# Mutating a minibinder against a Pseudomonas Sel1 repeat protein

The surface this binder covers is mostly helical, with tyrosines, methionines and serines set among charged side chains. It belongs to a Sel1 repeat family protein from Pseudomonas. All structures and binding effects described here are computed, and none has been measured.

Target sequence: MANGMNMGAAIRAGQERKQVMQGCMYSLGWTTDKHATTTLTPASTKAKTQGEEFFEIALADAEAGDPKMQTRVATAYMEGKDAPKDLQEAIRWLDKASAQGYSEASFQLAYIYSGRVDPQYADTQMMLLSIQKAAEQGEGMAQSMLGSMYYSGSNGLPQDTGKAIEWYKKACGNNDANGFLGMGTLYALGHGLKKDPIQAHRFFTKSEELGNPEAAEYRKMLEEHMTEAQIREANGL

Starting binder: GVLEKMLKKFLEKLKESDDREEVEEFKELVVKLVVEDRIEKTGGKSKYRVKMLEISLSSKIKVLIQEKFDNDDDDN

Predicted structure:
């Protein structure tokens, strides 16, 4: 047993490890009492779900440093289905994955800081920083979101249509449908680009092909202000 | 669809109203309804990404409000 200075440091380190492990065990319905656990979950009449079993496997890989599993563990803490809901624990895991360059983790940090999981975690500055990091790490949707934020001058960014175009083009390069939608909108309105409904129509078509059904609605509205010759040209006819 | 209908209603409100706050409140309603429809149509899958698209949609509509109310004539 450690004594003296080692006693204080060792006790605190041991308590932190035990606290994390006990929190995980409560999340999964485990107890430290062997007699209680031989009847399975005494607080619940259900055995572990497949999702709870996959969470335990993911947790081991996350502890070993796998950023994809760290993000999956964080998702479970965000949702509160296969683990008890715990956004501070989710952020802890996402920070580890984000620090390894895993762009999905940086994007999920932005989701938490948007307040859309829990309004108490809303933090516009942290959301912007997380989106910027995800975009720099190559996340196409984060890139198109930055484009939209520069376009409107929102979320702490100045309005800068030139930067909006730069970020939308990067998103298009990652085949993000929202990047094409953004470029199409700029061509349709003549914002930062010469107004060009034929190009706008082509960008909306590509956005729809990449899986954005809203792009078809934008294209339909655009067509109400185009000639039939322009529509044929946009369609390659 | 819901986006086309709501955006057209927004454009009508934008033309008719000189009350910026009224137009901003209507934008929030439009954005909410469009996003809720999209979440329903995806069956709830990928809903966090759909909710994050709310920011982009709101930003684009906000530019239209800025053009009416915030000296967009300075661009000319």
């Amino acid at each position: 047993m450690a004594n003296g200075m080692n006693m204080g440091a060792a006790i605190r380190a041991g308590q932190e490890r035990k606290q994390v492990m006990q929190g995980c065990m409560y999340s999964l319905g485990w107890t430290t009492d062997k007699h209680a656990t031989t009847t399975l979950t005494p607080a619940s009449t259900k055995a572990k779900t497949q999702g709870e079993e996959f969470f335990e496997i993911a947790l081991a890989d996350a502890e070993a440093g796998d950023p994809k599993m760290q993000t999956r563990v964080a998702t479970a803490y965000m949702e509160g289905k296969d683990a008890p809901k715990d956004l501070q624990e989710a952020i802890r895991w996402l920070d580890k994955a984000s620090a390894q360059g895993y762009s999905e983790a940086s994007f999920q940090l932005a989701y938490i800081y948007s307040g859309r999981v829990d309004p108490q975690y809303a933090d516009t500055q942290m959301m912007l920083l997380s989106i910027q990091k995800a975009a720099e790490q190559g996340e196409g949707m984060a890139q198109s979101m930055l484009g939209s934020m520069y376009y409107s001058g929102s979320n702490g960014l100045p309005q800068d249509t030139g930067k909006a175009i730069e970020w939308y083009k990067k998103a298009c390069g990652n085949n993000d449908a929202n990047g094409f939608l953004g470029m199409g909108t700029l061509y349709a309105l003549g914002h930062g680009l010469k107004k060009d409904p034929i190009q706008a129509h082509r960008f909306f078509t590509k956005s729809e092909e990449l899986g954005n059904p809203e792009a078809a609605e934008y294209r339909k509205m655009l067509e109400e202000h185009m000639t039939e010759a322009q529509i044929r040209e946009a369609n390659g006819l | 669809g819901v986006l086309e209908k709501m955006l057209k209603k927004f454009l009508e409100k934008l033309k008719e109203s000189d009350d910026r706050e009224e137009v901003e409140e209507f934008k929030e309603l439009v954005v909410k309804l469009v996003v809720e429809d999209r979440i329903e149509k995806t069956g709830g899958k990928s809903k966090y990404r759909v909710k994050m698209l709310e920011i982009s949609l709101s930003s684009k509509i906000k530019v239209l409000i800025q053009e009416k109310f915030d000296n967009d004539d300075d661009d000319n």

The binder has 76 residues, so every residue numbered above 100 is the target's. Each round mutates the template, meaning the best design so far.

## Round 1: S59P

Ser59, in the binder's third helix, rests against Ser148 and hydrogen-bonds to Ser152 and Ser154. Can proline take its place?

Result: The mutation is predicted to impair binding severely, and no reliable pose emerges. Proline lacks a backbone NH and probably distorts the helix.

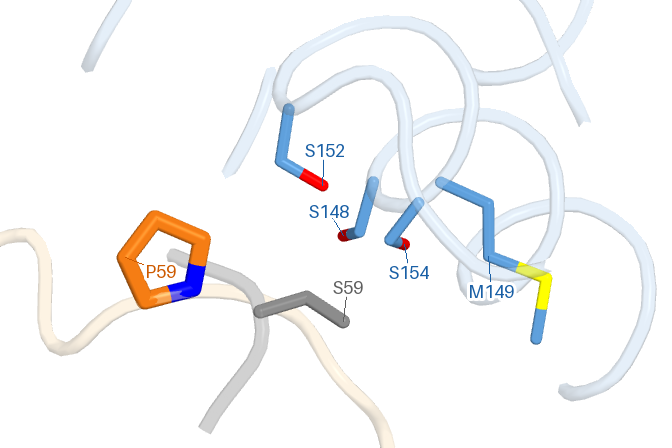
S59P near Ser148, Ser152 and Ser154, with the old side chain gray, the new one orange and target residues blue. These views use one predicted model apiece and draw its polar contacts as dashes; the description keeps to bonds found in a majority of the models.

## Round 2: E54D and E67A

In helix 3, Glu54 forms a salt bridge with Arg116, and Glu67 hydrogen-bonds to His191. What happens when both are shortened?

Result: Predicted binding is badly impaired, leaving the binder's placement uncertain. Aspartate keeps its charge while alanine gives up the hydrogen bond, but this round cannot separate their effects.

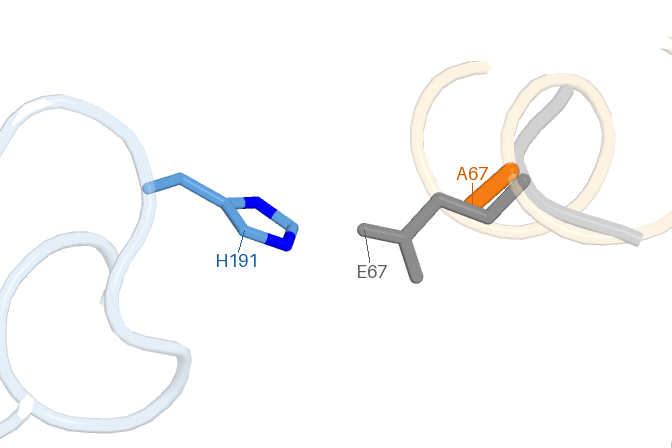
E67A beside His191, with the designs superimposed.

## Round 3: R49E and S56A

Also in helix 3, Arg49 pairs with Glu104 and Glu139 and leans on Phe107 and Met141. Ser56 only grazes Ser144, Met145 and Ser148. How do a charge reversal and a lost hydroxyl fare?

Result: Together they are predicted to impair binding greatly, with no dependable pose. An acid facing two glutamates would plausibly be repelled, though S56A may contribute.

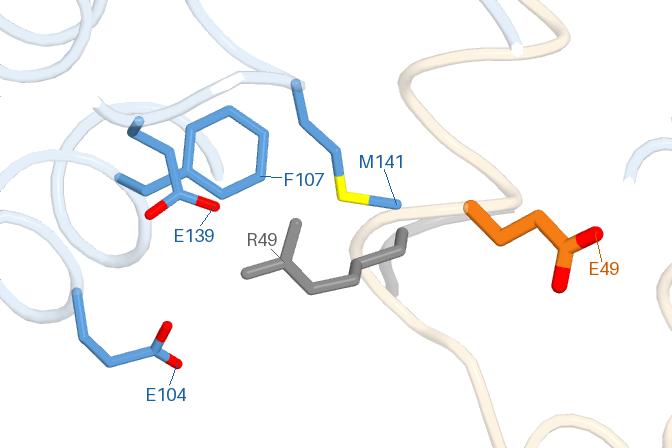
R49E near Glu104, Phe107, Glu139 and Met141.

## Round 4: L3N and V63E

Leu3, in helix 1, lies against Glu214, Glu217 and Tyr218, and its backbone hydrogen-bonds to Glu217. Val63, in helix 3, touches Tyr151 and Ser152. Do polar side chains suit these spots?

Result: The prediction is a large impairment, without a credible complex. Either mutation could spoil a nonpolar contact with a tyrosine.

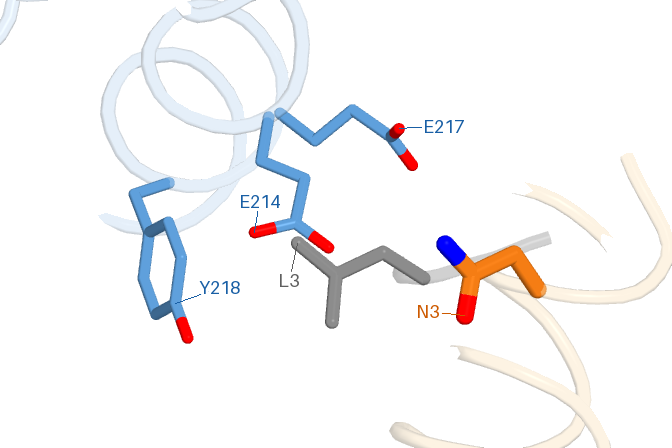
L3N near Glu214, Glu217 and Tyr218, with the designs superimposed.

## Round 5: S56R

Ser56 sits at the fringe of Ser144, Met145 and Ser148. What does a long, positive side chain do here?

Result: Arginine is predicted to impair binding sharply, and the pose is unresolved. The gap may be too narrow for it.

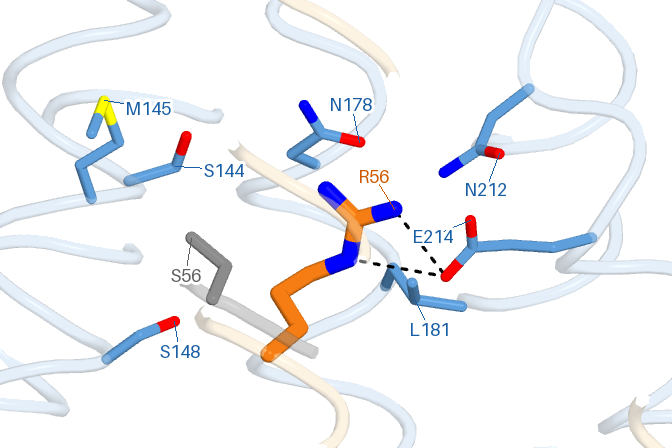
S56R near Ser144, Met145, Ser148 and Asn178.

## Round 6: L3I and L11V

In helix 1, Leu3 contacts Glu214, Glu217 and Tyr218, while Leu11 just brushes Met221. Can other hydrophobic residues stand in?

Result: Binding is predicted to be heavily impaired, with no trustworthy pose. Both replacements branch close to the backbone, which might disturb the helix or its packing.

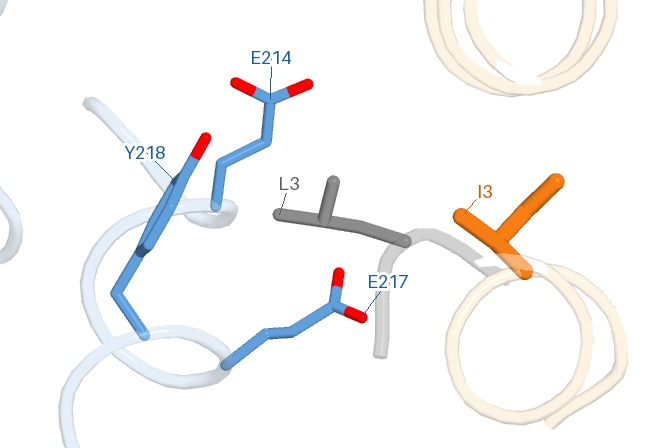
L3I near Glu214, Glu217 and Tyr218, with the designs superimposed.

## Round 7: E4Y and S59H

Glu4, in helix 1, pairs with Lys220, touches Met221 and hydrogen-bonds through its backbone to Glu217, but lies near the like-charged Glu224. Ser59 meets Ser148, Ser152 and Ser154. What do two rings do?

Result: They are predicted to impair binding substantially, and the binder finds no clear placement. Histidine may crowd the target's serines, although the tyrosine could also be responsible.

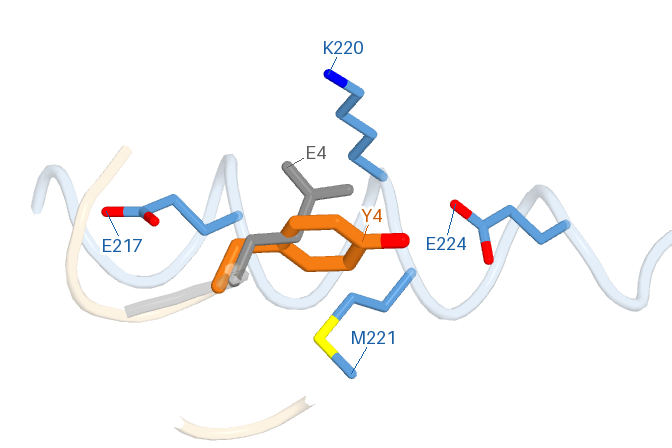
E4Y near Glu217, Lys220, Met221 and Glu224, with the designs superimposed.

## Round 8: R49L

Arg49 has charged partners in Glu104 and Glu139, and nonpolar ones in Phe107 and Met141. How does a purely hydrophobic side chain compare?

Result: Leucine is predicted to impair binding severely, with the pose in doubt. Alongside round 3, this suggests that the starting pose relies on arginine's charge or reach.

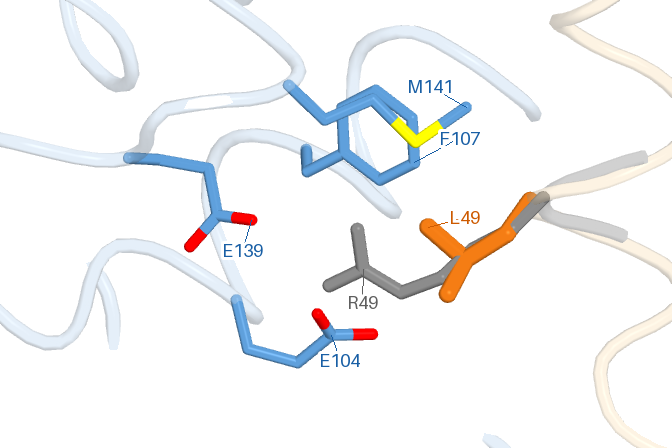
R49L near Glu104, Phe107, Glu139 and Met141.

## Round 9: L57R and E67K

In helix 3, Leu57 makes only glancing contact with Tyr218, and Glu67 hydrogen-bonds to His191. What follows when both turn positive?

Result: A large impairment of binding is predicted, with no convincing pose. Arginine might disrupt local packing, or lysine might pair poorly with the histidine.

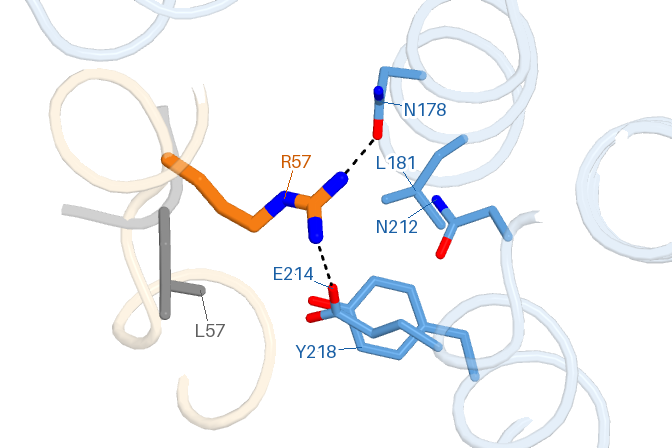
L57R near Leu181, Glu214 and Tyr218.

## Round 10: M52Q and S59A

Met52, in helix 3, nestles against Phe107, Ala110, Tyr111, Ser114 and Met145. Ser59 touches Ser148 and hydrogen-bonds to Ser152 and Ser154. What if the first becomes polar and the second nonpolar?

Result: The pair is predicted to improve binding, and this design becomes the template.

The binder shifts. Gln52 now hydrogen-bonds to Ser144, Asp176 and Asn178 while resting on Met141 and Met145, and Ala59 keeps only the Ser148 contact. Lys47, Tyr48 and Lys51 gain contacts with Tyr111, Met141 and Met145, respectively. Tyr48 and Arg49 lose their bonds to Glu104, and Arg49 leaves Phe107. Glutamine's amide can both donate and accept hydrogen bonds, which may favor the new pose, but neither mutation is tested alone.

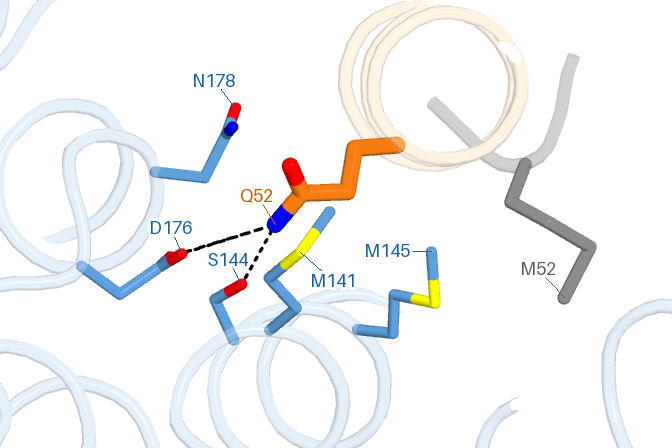
M52Q near Ser144, Asp176 and Asn178, with the designs superimposed.

## Round 11: E4M and K47P

Glu4 now touches Met221 and bonds through its backbone to Glu217, still close to Glu224. Lys47, at the start of helix 3, rests on Tyr111. What comes of removing both charges?

Result: Predicted binding improves, and both mutations join the template.

Met4 keeps the backbone bond and lies along Glu217, Lys220 and Met221. Pro47 still touches Tyr111, and Arg49 gains a hydrogen bond to the Gly211 backbone. Relief of the repulsion from Glu224 may help, as may proline, which suits the start of a helix far better than the middle.

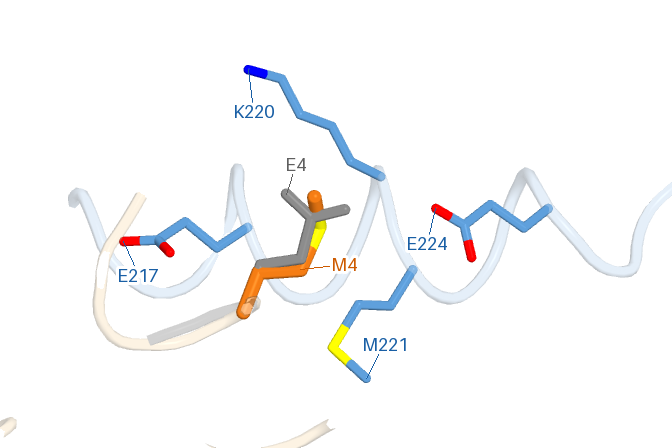
E4M near Glu217, Lys220, Met221 and Glu224.

## Round 12: K60L

Lys60, in helix 3, lies against Thr185 and Tyr218 without a salt bridge. How does leucine do here?

Result: K60L is predicted to improve binding and is carried forward. Leu60 keeps just the Tyr218 contact, so the benefit may come from no longer partly burying an unpaired charge.

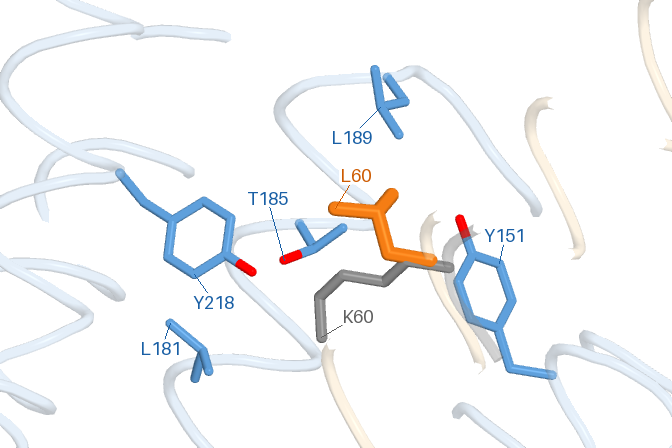
K60L near Leu181, Thr185, Leu189 and Tyr218.

## Round 13: R38A and A59L

Arg38, in helix 2, forms a salt bridge with Glu214, and Ala59 sits against Ser148. What happens when one shrinks and the other grows?

Result: This combination is predicted to impair binding greatly, gives no reliable pose and is dropped. The lost salt bridge could explain it, as could crowding at position 59, which would also fit the histidine variant.

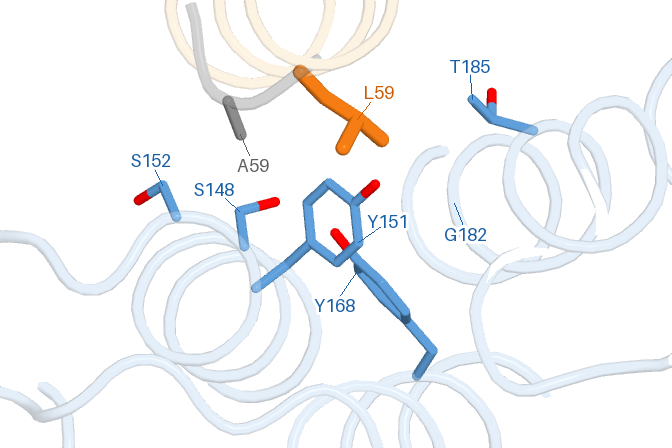
A59L near Ser148, Tyr151, Ser152 and Thr185.

## Round 14: K51W

Lys51, in helix 3, touches Met145 and sits near the like-charged Arg116. What does a large aromatic residue do here?

Result: Tryptophan is predicted to improve binding and enters the template.

Trp51 contacts Phe107, Ala110, Tyr111, Ser114, Arg116, Met127, Ile131 and Met145, while the Gly1 backbone gains a hydrogen bond to Glu217. The ring covers much of the patch that Met52 once occupied. Filling this largely hydrophobic site and removing the repulsion probably both help.

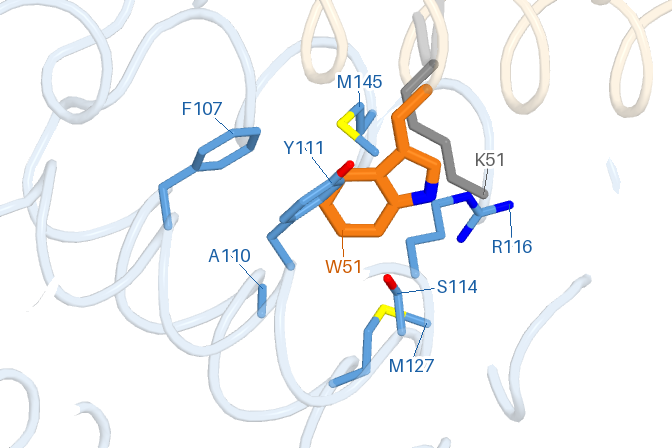
K51W near Phe107, Tyr111, Arg116, Met127 and Met145.

## Round 15: G1D

Gly1, at the binder's N-terminus, hydrogen-bonds to Glu217 through its backbone. Does an acidic side chain matter?

Result: Predicted binding is essentially unchanged, so glycine stays. Asp1 makes the same bond, which needs no particular side chain.

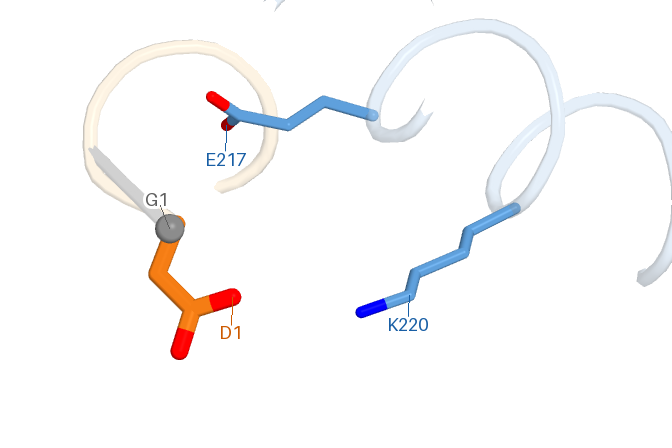
G1D near Glu217 and Lys220.

## Round 16: I55N

Ile55, in helix 3, now touches only Met145. What does an amide change?

Result: Binding is predicted to stay about level, and isoleucine is retained. Asn55 keeps the contact and hydrogen-bonds to the Met145 backbone, perhaps just offsetting the cost of shedding water.

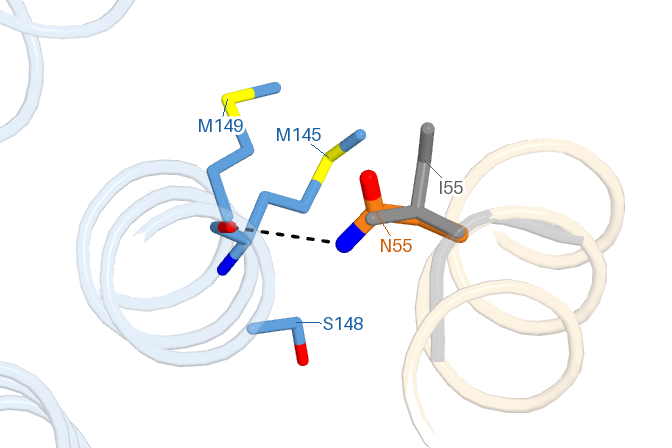
I55N near Met145, Ser148 and Met149.

## Round 17: E54D and E67Q

Glu54 still pairs with Arg116, and Glu67 with His191. How do their close chemical relatives fare?

Result: No appreciable change in binding is predicted, and the template stands. Asp54 preserves the salt bridge and Gln67 the hydrogen bond, each also nestling against its partner. This points toward E67A as the problem in round 2, although the template has changed since then.

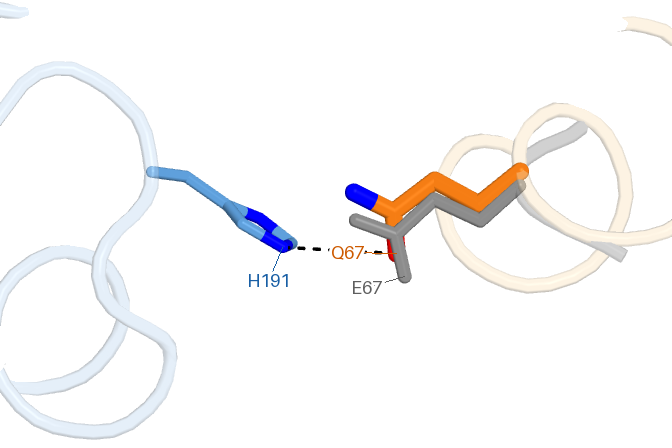
E67Q beside His191.

## Round 18: S17D

Ser17 lies in a binder loop with no lasting target contact. Does a negative charge here make a difference?

Result: The predicted effect is negligible, so serine remains. Asp17 makes no lasting contact either, which probably explains why.

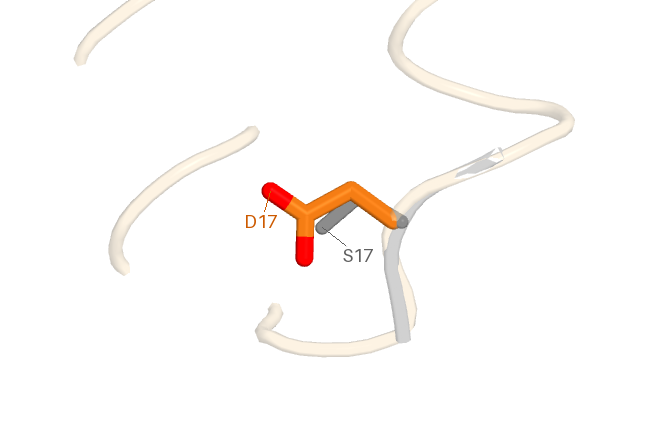
S17D, with no target residue close enough to draw.

## What this target wants from a binder

The best design comes from round 14 and carries E4M, K47P, K51W, M52Q, S59A and K60L. It is predicted to bind far better than the starting binder, with a confidently modelled interface.

Final binder: GVLMKMLKKFLEKLKESDDREEVEEFKELVVKLVVEDRIEKTGGKSPYRVWQLEISLSALIKVLIQEKFDNDDDDN

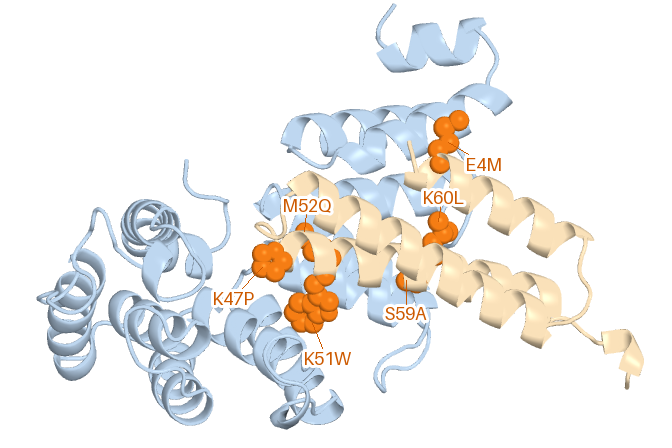
The final complex, with the target pale blue, the binder pale orange and side chains that differ from the start as orange spheres.

Helix 3 carries most of the interface. The predictions favor a large aromatic at position 51, in the patch around Phe107, Tyr111 and Met145, and leucine over lysine at position 60, against Tyr218. Those two mutations are each tested alone. With less certainty, they favor proline at 47, glutamine at 52 to bond with Ser144, Asp176 and Asn178, and small residues at 56 and 59.

Elsewhere, the favored design lays Leu3, Met4 and Leu7 across the target helix bearing Tyr218 and Met221, and Val63 against Tyr151. It keeps an acid at 54 for Arg116, a hydrogen-bonding partner at 67 for His191, and Arg38 opposite Glu214. Arg49 appears important in the starting pose, but is not among the final design's main contacts.

The predictions argue against proline in the middle of helix 3, bulk at 56 or 59, and charges that face like charges or lie unpaired against the target.